The starting design is an 81-residue minibinder whose four helices lie against a largely helical surface of 3-hydroxyisobutyryl-CoA hydrolase from flowering plants (Mesangiospermae). All structures and binding outcomes here come from computation, not measurement.

Target sequence: QLKLLLPHIVSSFGVHNSVSKIIEELKTYQSSTDAAVAQWANDALLGLRKGAPFSLCLTQKHFSEVSYAQGNDEHHLSELGGVMKAEYRIALRSSLRNDFAEGVRAVLVDKDQNPKWSPSKLEDVDMSEVESVFEPLPPEDELVV

Starting binder: SDDDFGDSEDDQKYAALADYQMEQDFGSEPYGEMTEDTVSPFVDLDDEDEVREYRKVRRKIKRKLVEIFKKKLPREKVDAL

Computed backbone of the complex, before any changes:
Amino acid sequence: QLKLLLPHIVSSFGVHNSVSKIIEELKTYQSSTDAAVAQWANDALLGLRKGAPFSLCLTQKHFSEVSYAQGNDEHHLSELGGVMKAEYRIALRSSLRNDFAEGVRAVLVDKDQNPKWSPSKLEDVDMSEVESVFEPLPPEDELVV
Amino acid sequence: SDDDFGDSEDDQKYAALADYQMEQDFGSEPYGEMTEDTVSPFVDLDDEDEVREYRKVRRKIKRKLVEIFKKKLPREKVDAL
């Protein structure tokens, strides 16, 4: 449920904003005099808090890149096939990181819902590592679209 | 369909892991229960052809992940399910 909300949050509040900026904006909306807006912001922040910091940055970067590509018909991310190849690279490389195993442990095995993410803080996420997830795979490993 | 992934207990575990990974990275498929509030940055939900193609490609991704998991995922993760 909460992971279903992350793409919508990024899409709604700024595909061009960092995760930190999106969080700051949501905190502002928590003080809204419109109770529905305040409640929505609370729920969104709760959902973001449950995600692995590295995964949040991956997801935000992917949505930002897709959004940027929509203004450029020649960009590979302006077409569904290109988007899906990028999503495959993310899924494969994410599944090989320690946070995948920790998520499986916390959600599916021990069911304590208390994953210990690494990095545990957004400010500790190495964006060069995030960027490397999107690099081409060896040709034999790529998704054929 | 789940038939594409085999019927053994191990096959079902690999499919579940692939579903979990895809849910973590991309969320649920956009063809589920959709409302006026449903937003998809990847697919025009009003374009039936685009939705159908997206679903087809997501199945390809799942198949590929299962292949990789069978070869590379530590057995401990599979056994723990």

Binder helix 1 runs from target E87 toward L108, and helix 2 lies near target F63. Helix 3 follows the target from L80 to S95, while helix 4 meets target A101 and V109. Each round mutates the incumbent, the best design so far.

## Round 1: D25L and K77L

Problem: Binder D25, in helix 1, touches target I90, and binder K77, in helix 4, touches target A101. What happens when both become leucine?

Solution: Predicted binding is much stronger, and both mutations are kept. L25 contacts target I90 and A91, and its backbone hydrogen-bonds to target T59. L77 covers target F100, A101 and V104. Leucine probably suits these nonpolar patches better than charged residues do, though neither mutation is tested alone.

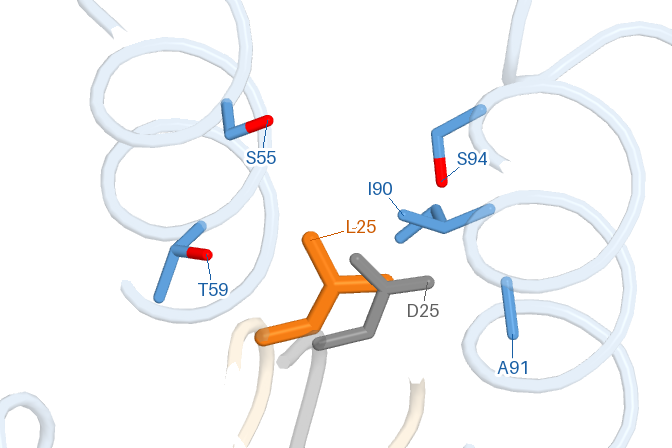
D25L near target T59, I90 and A91, with the old side chain gray, the new orange and target residues blue. Here and below, any dashes link polar atoms that lie close in one sampled model; the discussion ignores those that don't recur across predictions.

## Round 2: I61Q

Problem: Binder I61, in helix 3, rests against target M84, Y88 and L143. How does polar glutamine fare here?

Solution: It is far superior by the score and joins the incumbent. Q61 still touches target M84 and L143, and hydrogen-bonds to target E87 and the M84 backbone. Its amide likely satisfies polar groups that isoleucine cannot.

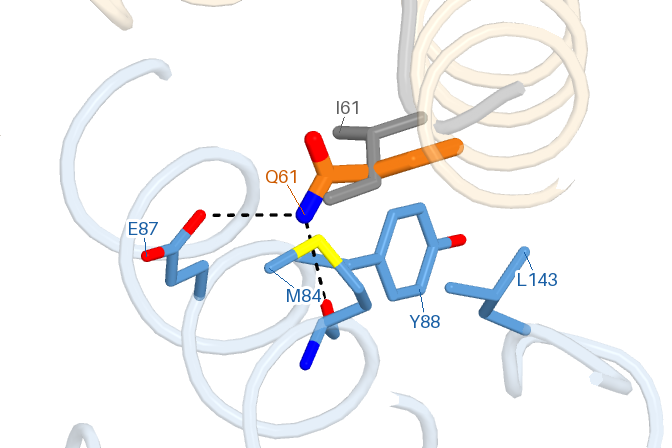
I61Q among target M84, E87, Y88 and L143.

## Round 3: F69N and A80Y

Problem: Binder F69, in helix 3, lies by target S95, and binder A80, in helix 4, by target V109. What follows from shrinking one and enlarging the other?

Solution: The pair is predicted to be harmless, and the incumbent stays. N69 only grazes target L92 and S95, while Y80 finds no partner beyond target V109. Both positions may be tolerant, or the effects may cancel.

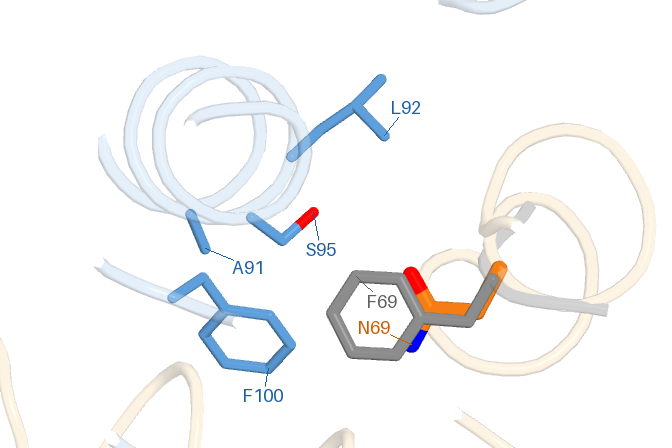
F69N near target L92, S95 and F100.

## Round 4: Q21H and F69S

Problem: Binder Q21, in helix 1, touches target F100 and hydrogen-bonds to target S94 and the A91 backbone. What if it becomes histidine while binder F69, near target S95, becomes serine?

Solution: This variant is predicted to bind worse and is dropped. H21 preserves both hydrogen bonds, while S69 hardly reaches target F100. Histidine's fit or the lost phenyl ring could be responsible, although F69N was tolerated alongside A80Y.

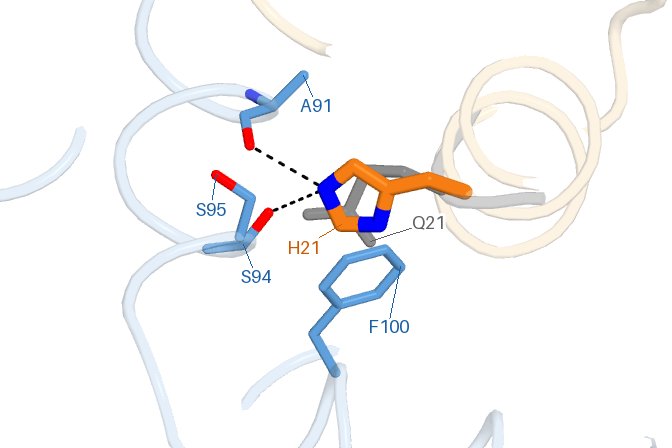
Q21H beside target A91, S94, S95 and F100.

## Round 5: V57L

Problem: Binder V57, in helix 3, contacts target L80, M84 and V145. Does an extra carbon matter?

Solution: Predicted binding is about the same, so valine stays. L57 retains target L80 and M84 but loses V145, suggesting that added bulk buys little here.

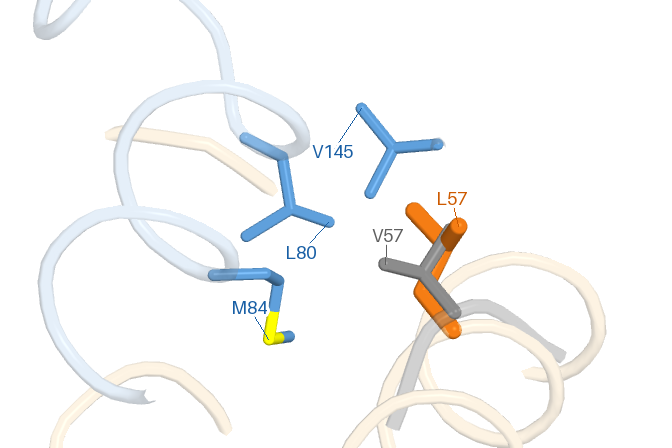
V57L with target L80, M84 and V145.

## Round 6: P41L and L65Y

Problem: Binder P41, in helix 2, now has no stable partner, while binder L65, in helix 3, meets target Y88, A91 and L92. What do larger residues do?

Solution: The variant is level with the incumbent by the score and is set aside. L41 reaches target Q70. Y65 gives up target L92 and hydrogen-bonds to the target's E87 backbone. Gains and losses may balance.

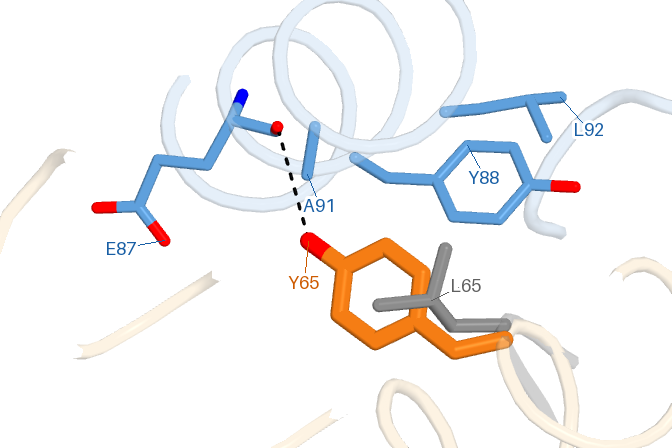
L65Y near target E87, Y88, A91 and L92.

## Round 7: F26N

Problem: Binder F26, in helix 1, sits among target H62, F63, E87 and I90. How does a small amide compare?

Solution: The result is a poorer predicted binder, so F26 stays. N26 holds no lasting contact, the binder shifts, and its L25 loses target T59 and I90. The ring probably helps seat this helix.

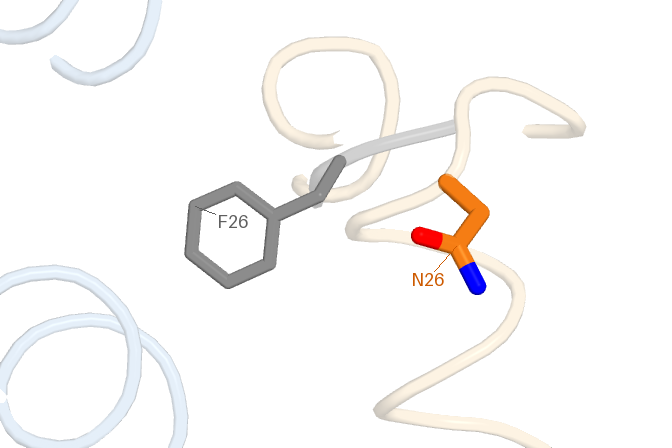
F26N, with the old binder overlaid on the new pose and no target residue near enough to draw.

## Round 8: S28Y

Problem: Binder S28, in a loop, only brushes target L5. What does tyrosine change?

Solution: It is predicted to be harmful and is not kept. Y28 contacts target F63 and hydrogen-bonds to target E87, but binder F42 loses target S78 and E79, and binder V57 loses target L80. The new ring may disturb more than it contributes.

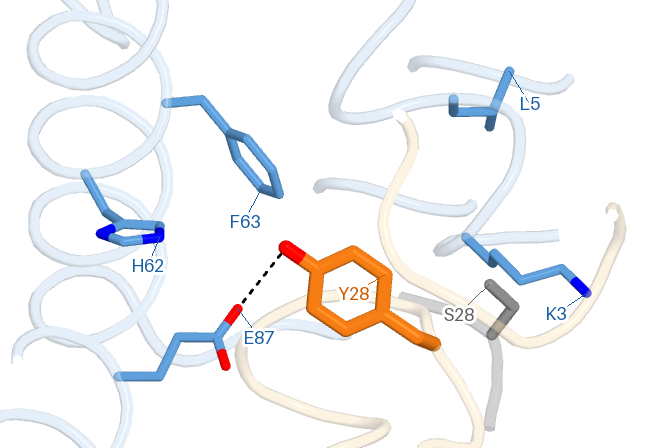
S28Y with target L5, F63 and E87.

## Round 9: P41R

Problem: Binder P41 still lacks a consistent target contact. What does arginine do in its place?

Solution: The variant is predicted to bind better and becomes the incumbent. R41 lies against target Q70 and hydrogen-bonds to it, while binder E29 and P30 also gain contacts. A polar tip may supply what leucine lacked in round 6.

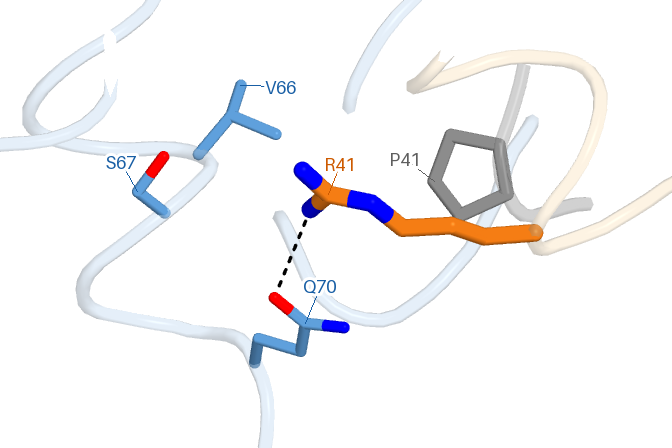
P41R near target V66, S67 and Q70.

## Round 10: Y31F

Problem: Binder Y31, in helix 2, nestles among target F13, L48, T59 and F63 and hydrogen-bonds to target Q60. What does removing its hydroxyl do?

Solution: Predicted binding barely moves, and Y31 remains. F31 contacts target L48, L56, T59 and F63, so the ring seems more important than the hydrogen bond.

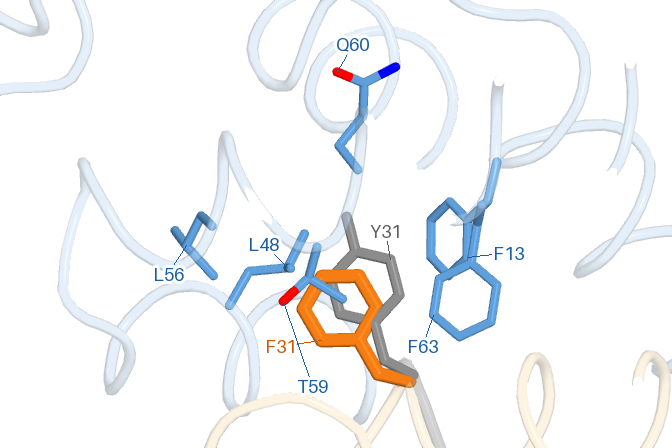
Y31F among target L48, T59, Q60 and F63.

## Round 11: E36Q

Problem: Binder E36, in helix 2, skims target L2. Does neutralizing it matter?

Solution: The mutation is predicted to be harmless, and the incumbent stands. Q36 has no persistent target partner, so this position probably contributes little.

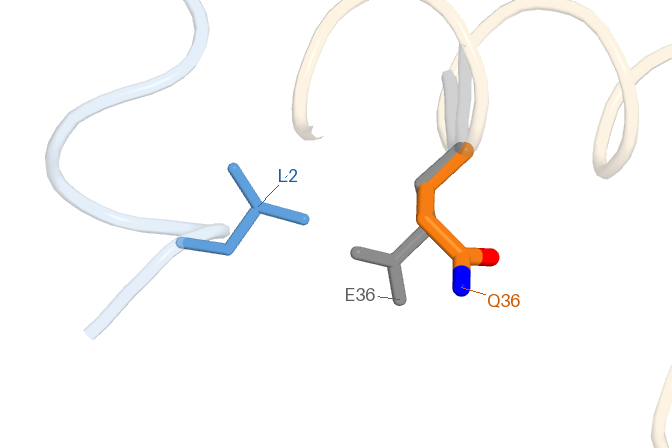
E36Q near target L2.

## Round 12: Y20F

Problem: Binder Y20, in helix 1, covers target F100, G103, V104, V107 and L108 and hydrogen-bonds to the G103 backbone. How does phenylalanine compare?

Solution: The two are similar by the score, so Y20 stays. F20 touches the same residues without the hydrogen bond, suggesting that packing does most of the work.

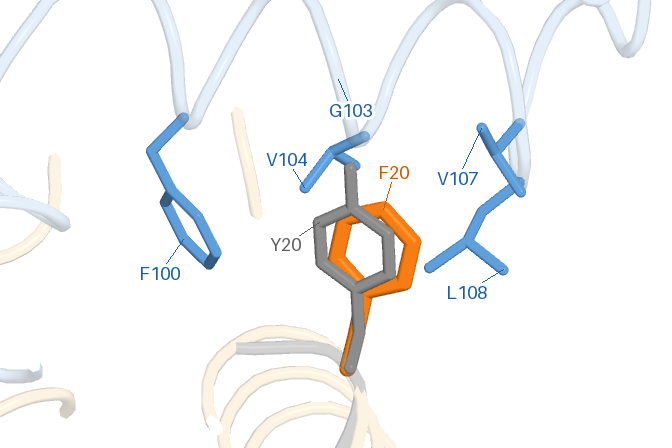
Y20F against target F100, G103, V104, V107 and L108.

## Round 13: P30M and L73Q

Problem: Binder P30, in helix 2, meets target F13, A44 and L48, and binder loop residue L73 meets target S95 and F100. What comes of replacing both?

Solution: Predicted binding is essentially unchanged, and neither mutation is kept. M30 touches target I22 and L48. Q73 retains target F100 and hydrogen-bonds to target S95. This looks like an even trade of contacts.

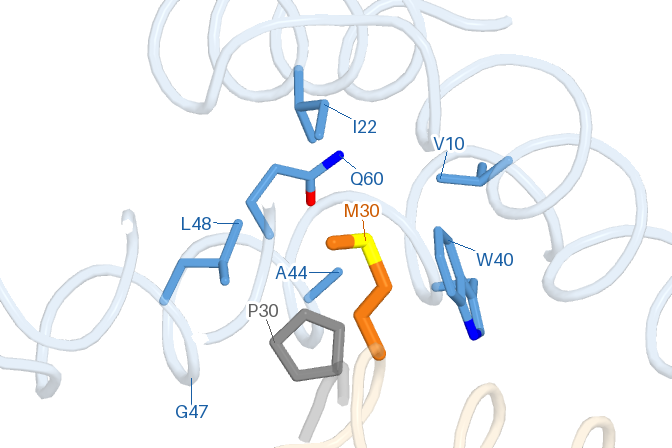
P30M near target I22, A44 and L48.

## Round 14: F26H

Problem: Binder F26 still bridges target H62, F63, E87 and I90. How does histidine's ring fare?

Solution: Predicted binding is weaker, and the incumbent holds. H26 contacts only target E87, and binder Y31 loses target Q60. Together with F26N, this suggests that the site favors a large nonpolar side chain, and that aromaticity alone is insufficient.

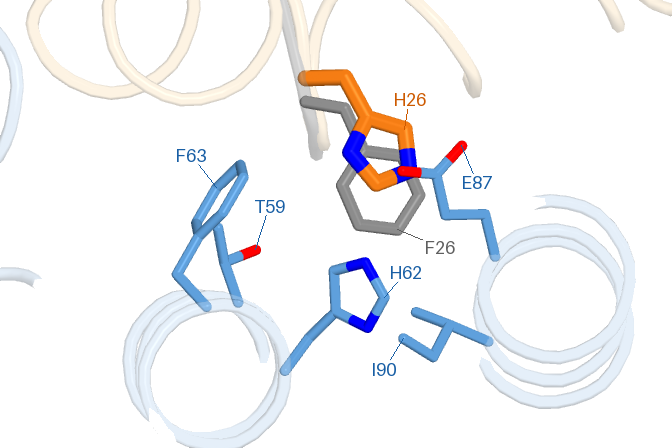
F26H with target H62, F63, E87 and I90.

## Round 15: D37E and R41H

Problem: In binder helix 2, D37 touches target L6 and R41 hydrogen-bonds to target Q70. What do a longer acid and a histidine do?

Solution: They give a comparable predicted binder and are not adopted. E37 adds target V10, and H41 keeps a hydrogen bond to target Q70, which may matter more than arginine's charge.

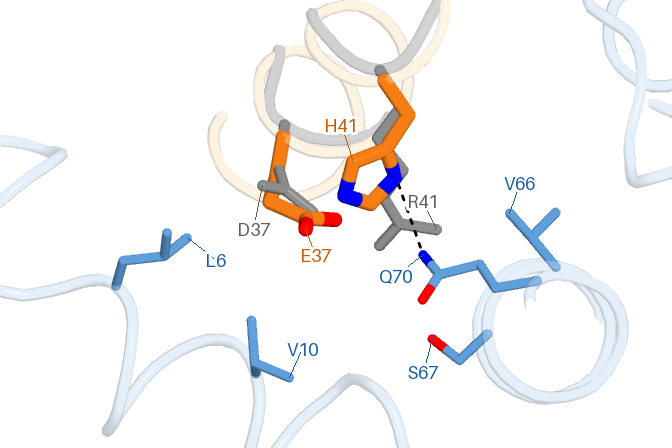
D37E and R41H with target L6, V10 and Q70.

## Round 16: R58K

Problem: Binder R58, in helix 3, touches target M84 and forms a salt bridge with target E87. What happens with lysine?

Solution: Predicted binding holds steady, and R58 stays. K58 retains target M84, but both the salt bridge and binder Q61's hydrogen bond to target E87 disappear. Neither seems essential.

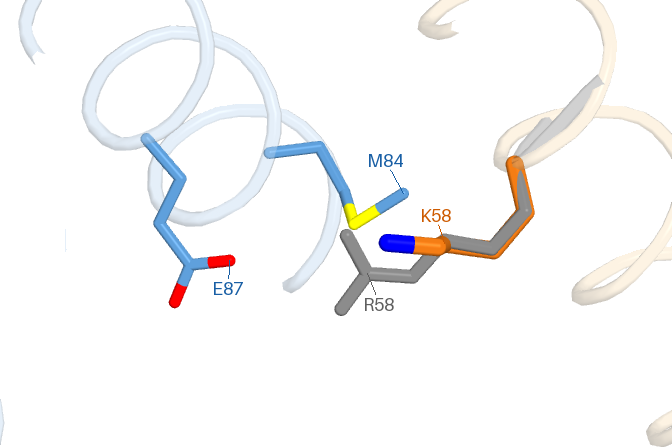
R58K beside target M84 and E87.

## What this target wants

The best design in the series is that of round 9, carrying D25L, P41R, I61Q and K77L. It is predicted to bind far better than the start.

Final binder: SDDDFGDSEDDQKYAALADYQMEQLFGSEPYGEMTEDTVSRFVDLDDEDEVREYRKVRRKQKRKLVEIFKKKLPRELVDAL

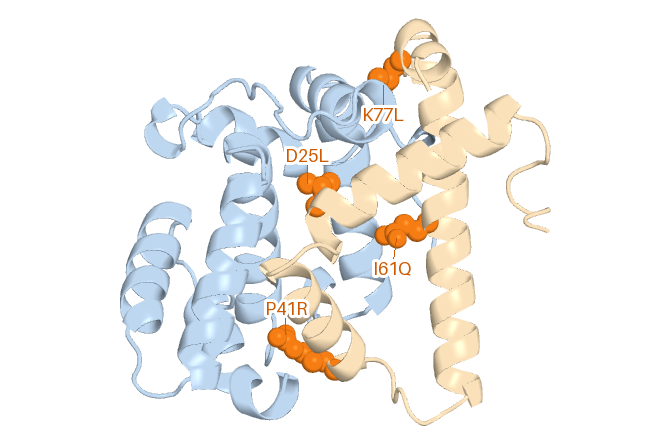
The final complex, with the target pale blue, the binder pale orange and side chains that differ from the start as orange spheres.

The predictions favor a broad nonpolar interface. Binder F26 is the clearest anchor, and leucines at 25 and 77, tested together, suit the patches around target I90 and V104. At binder positions 20 and 31, either tyrosine or phenylalanine serves.

They also favor polar groups that reach specific partners: glutamine at 61 for the target's M84 backbone, and a hydrogen-bonding residue at 41 for target Q70. They disfavor smaller polar residues at 26, tyrosine at 28, and Q21H combined with F69S. Added bulk at 57 brings no predicted gain, so judge each new contact alongside what the rest of the interface loses.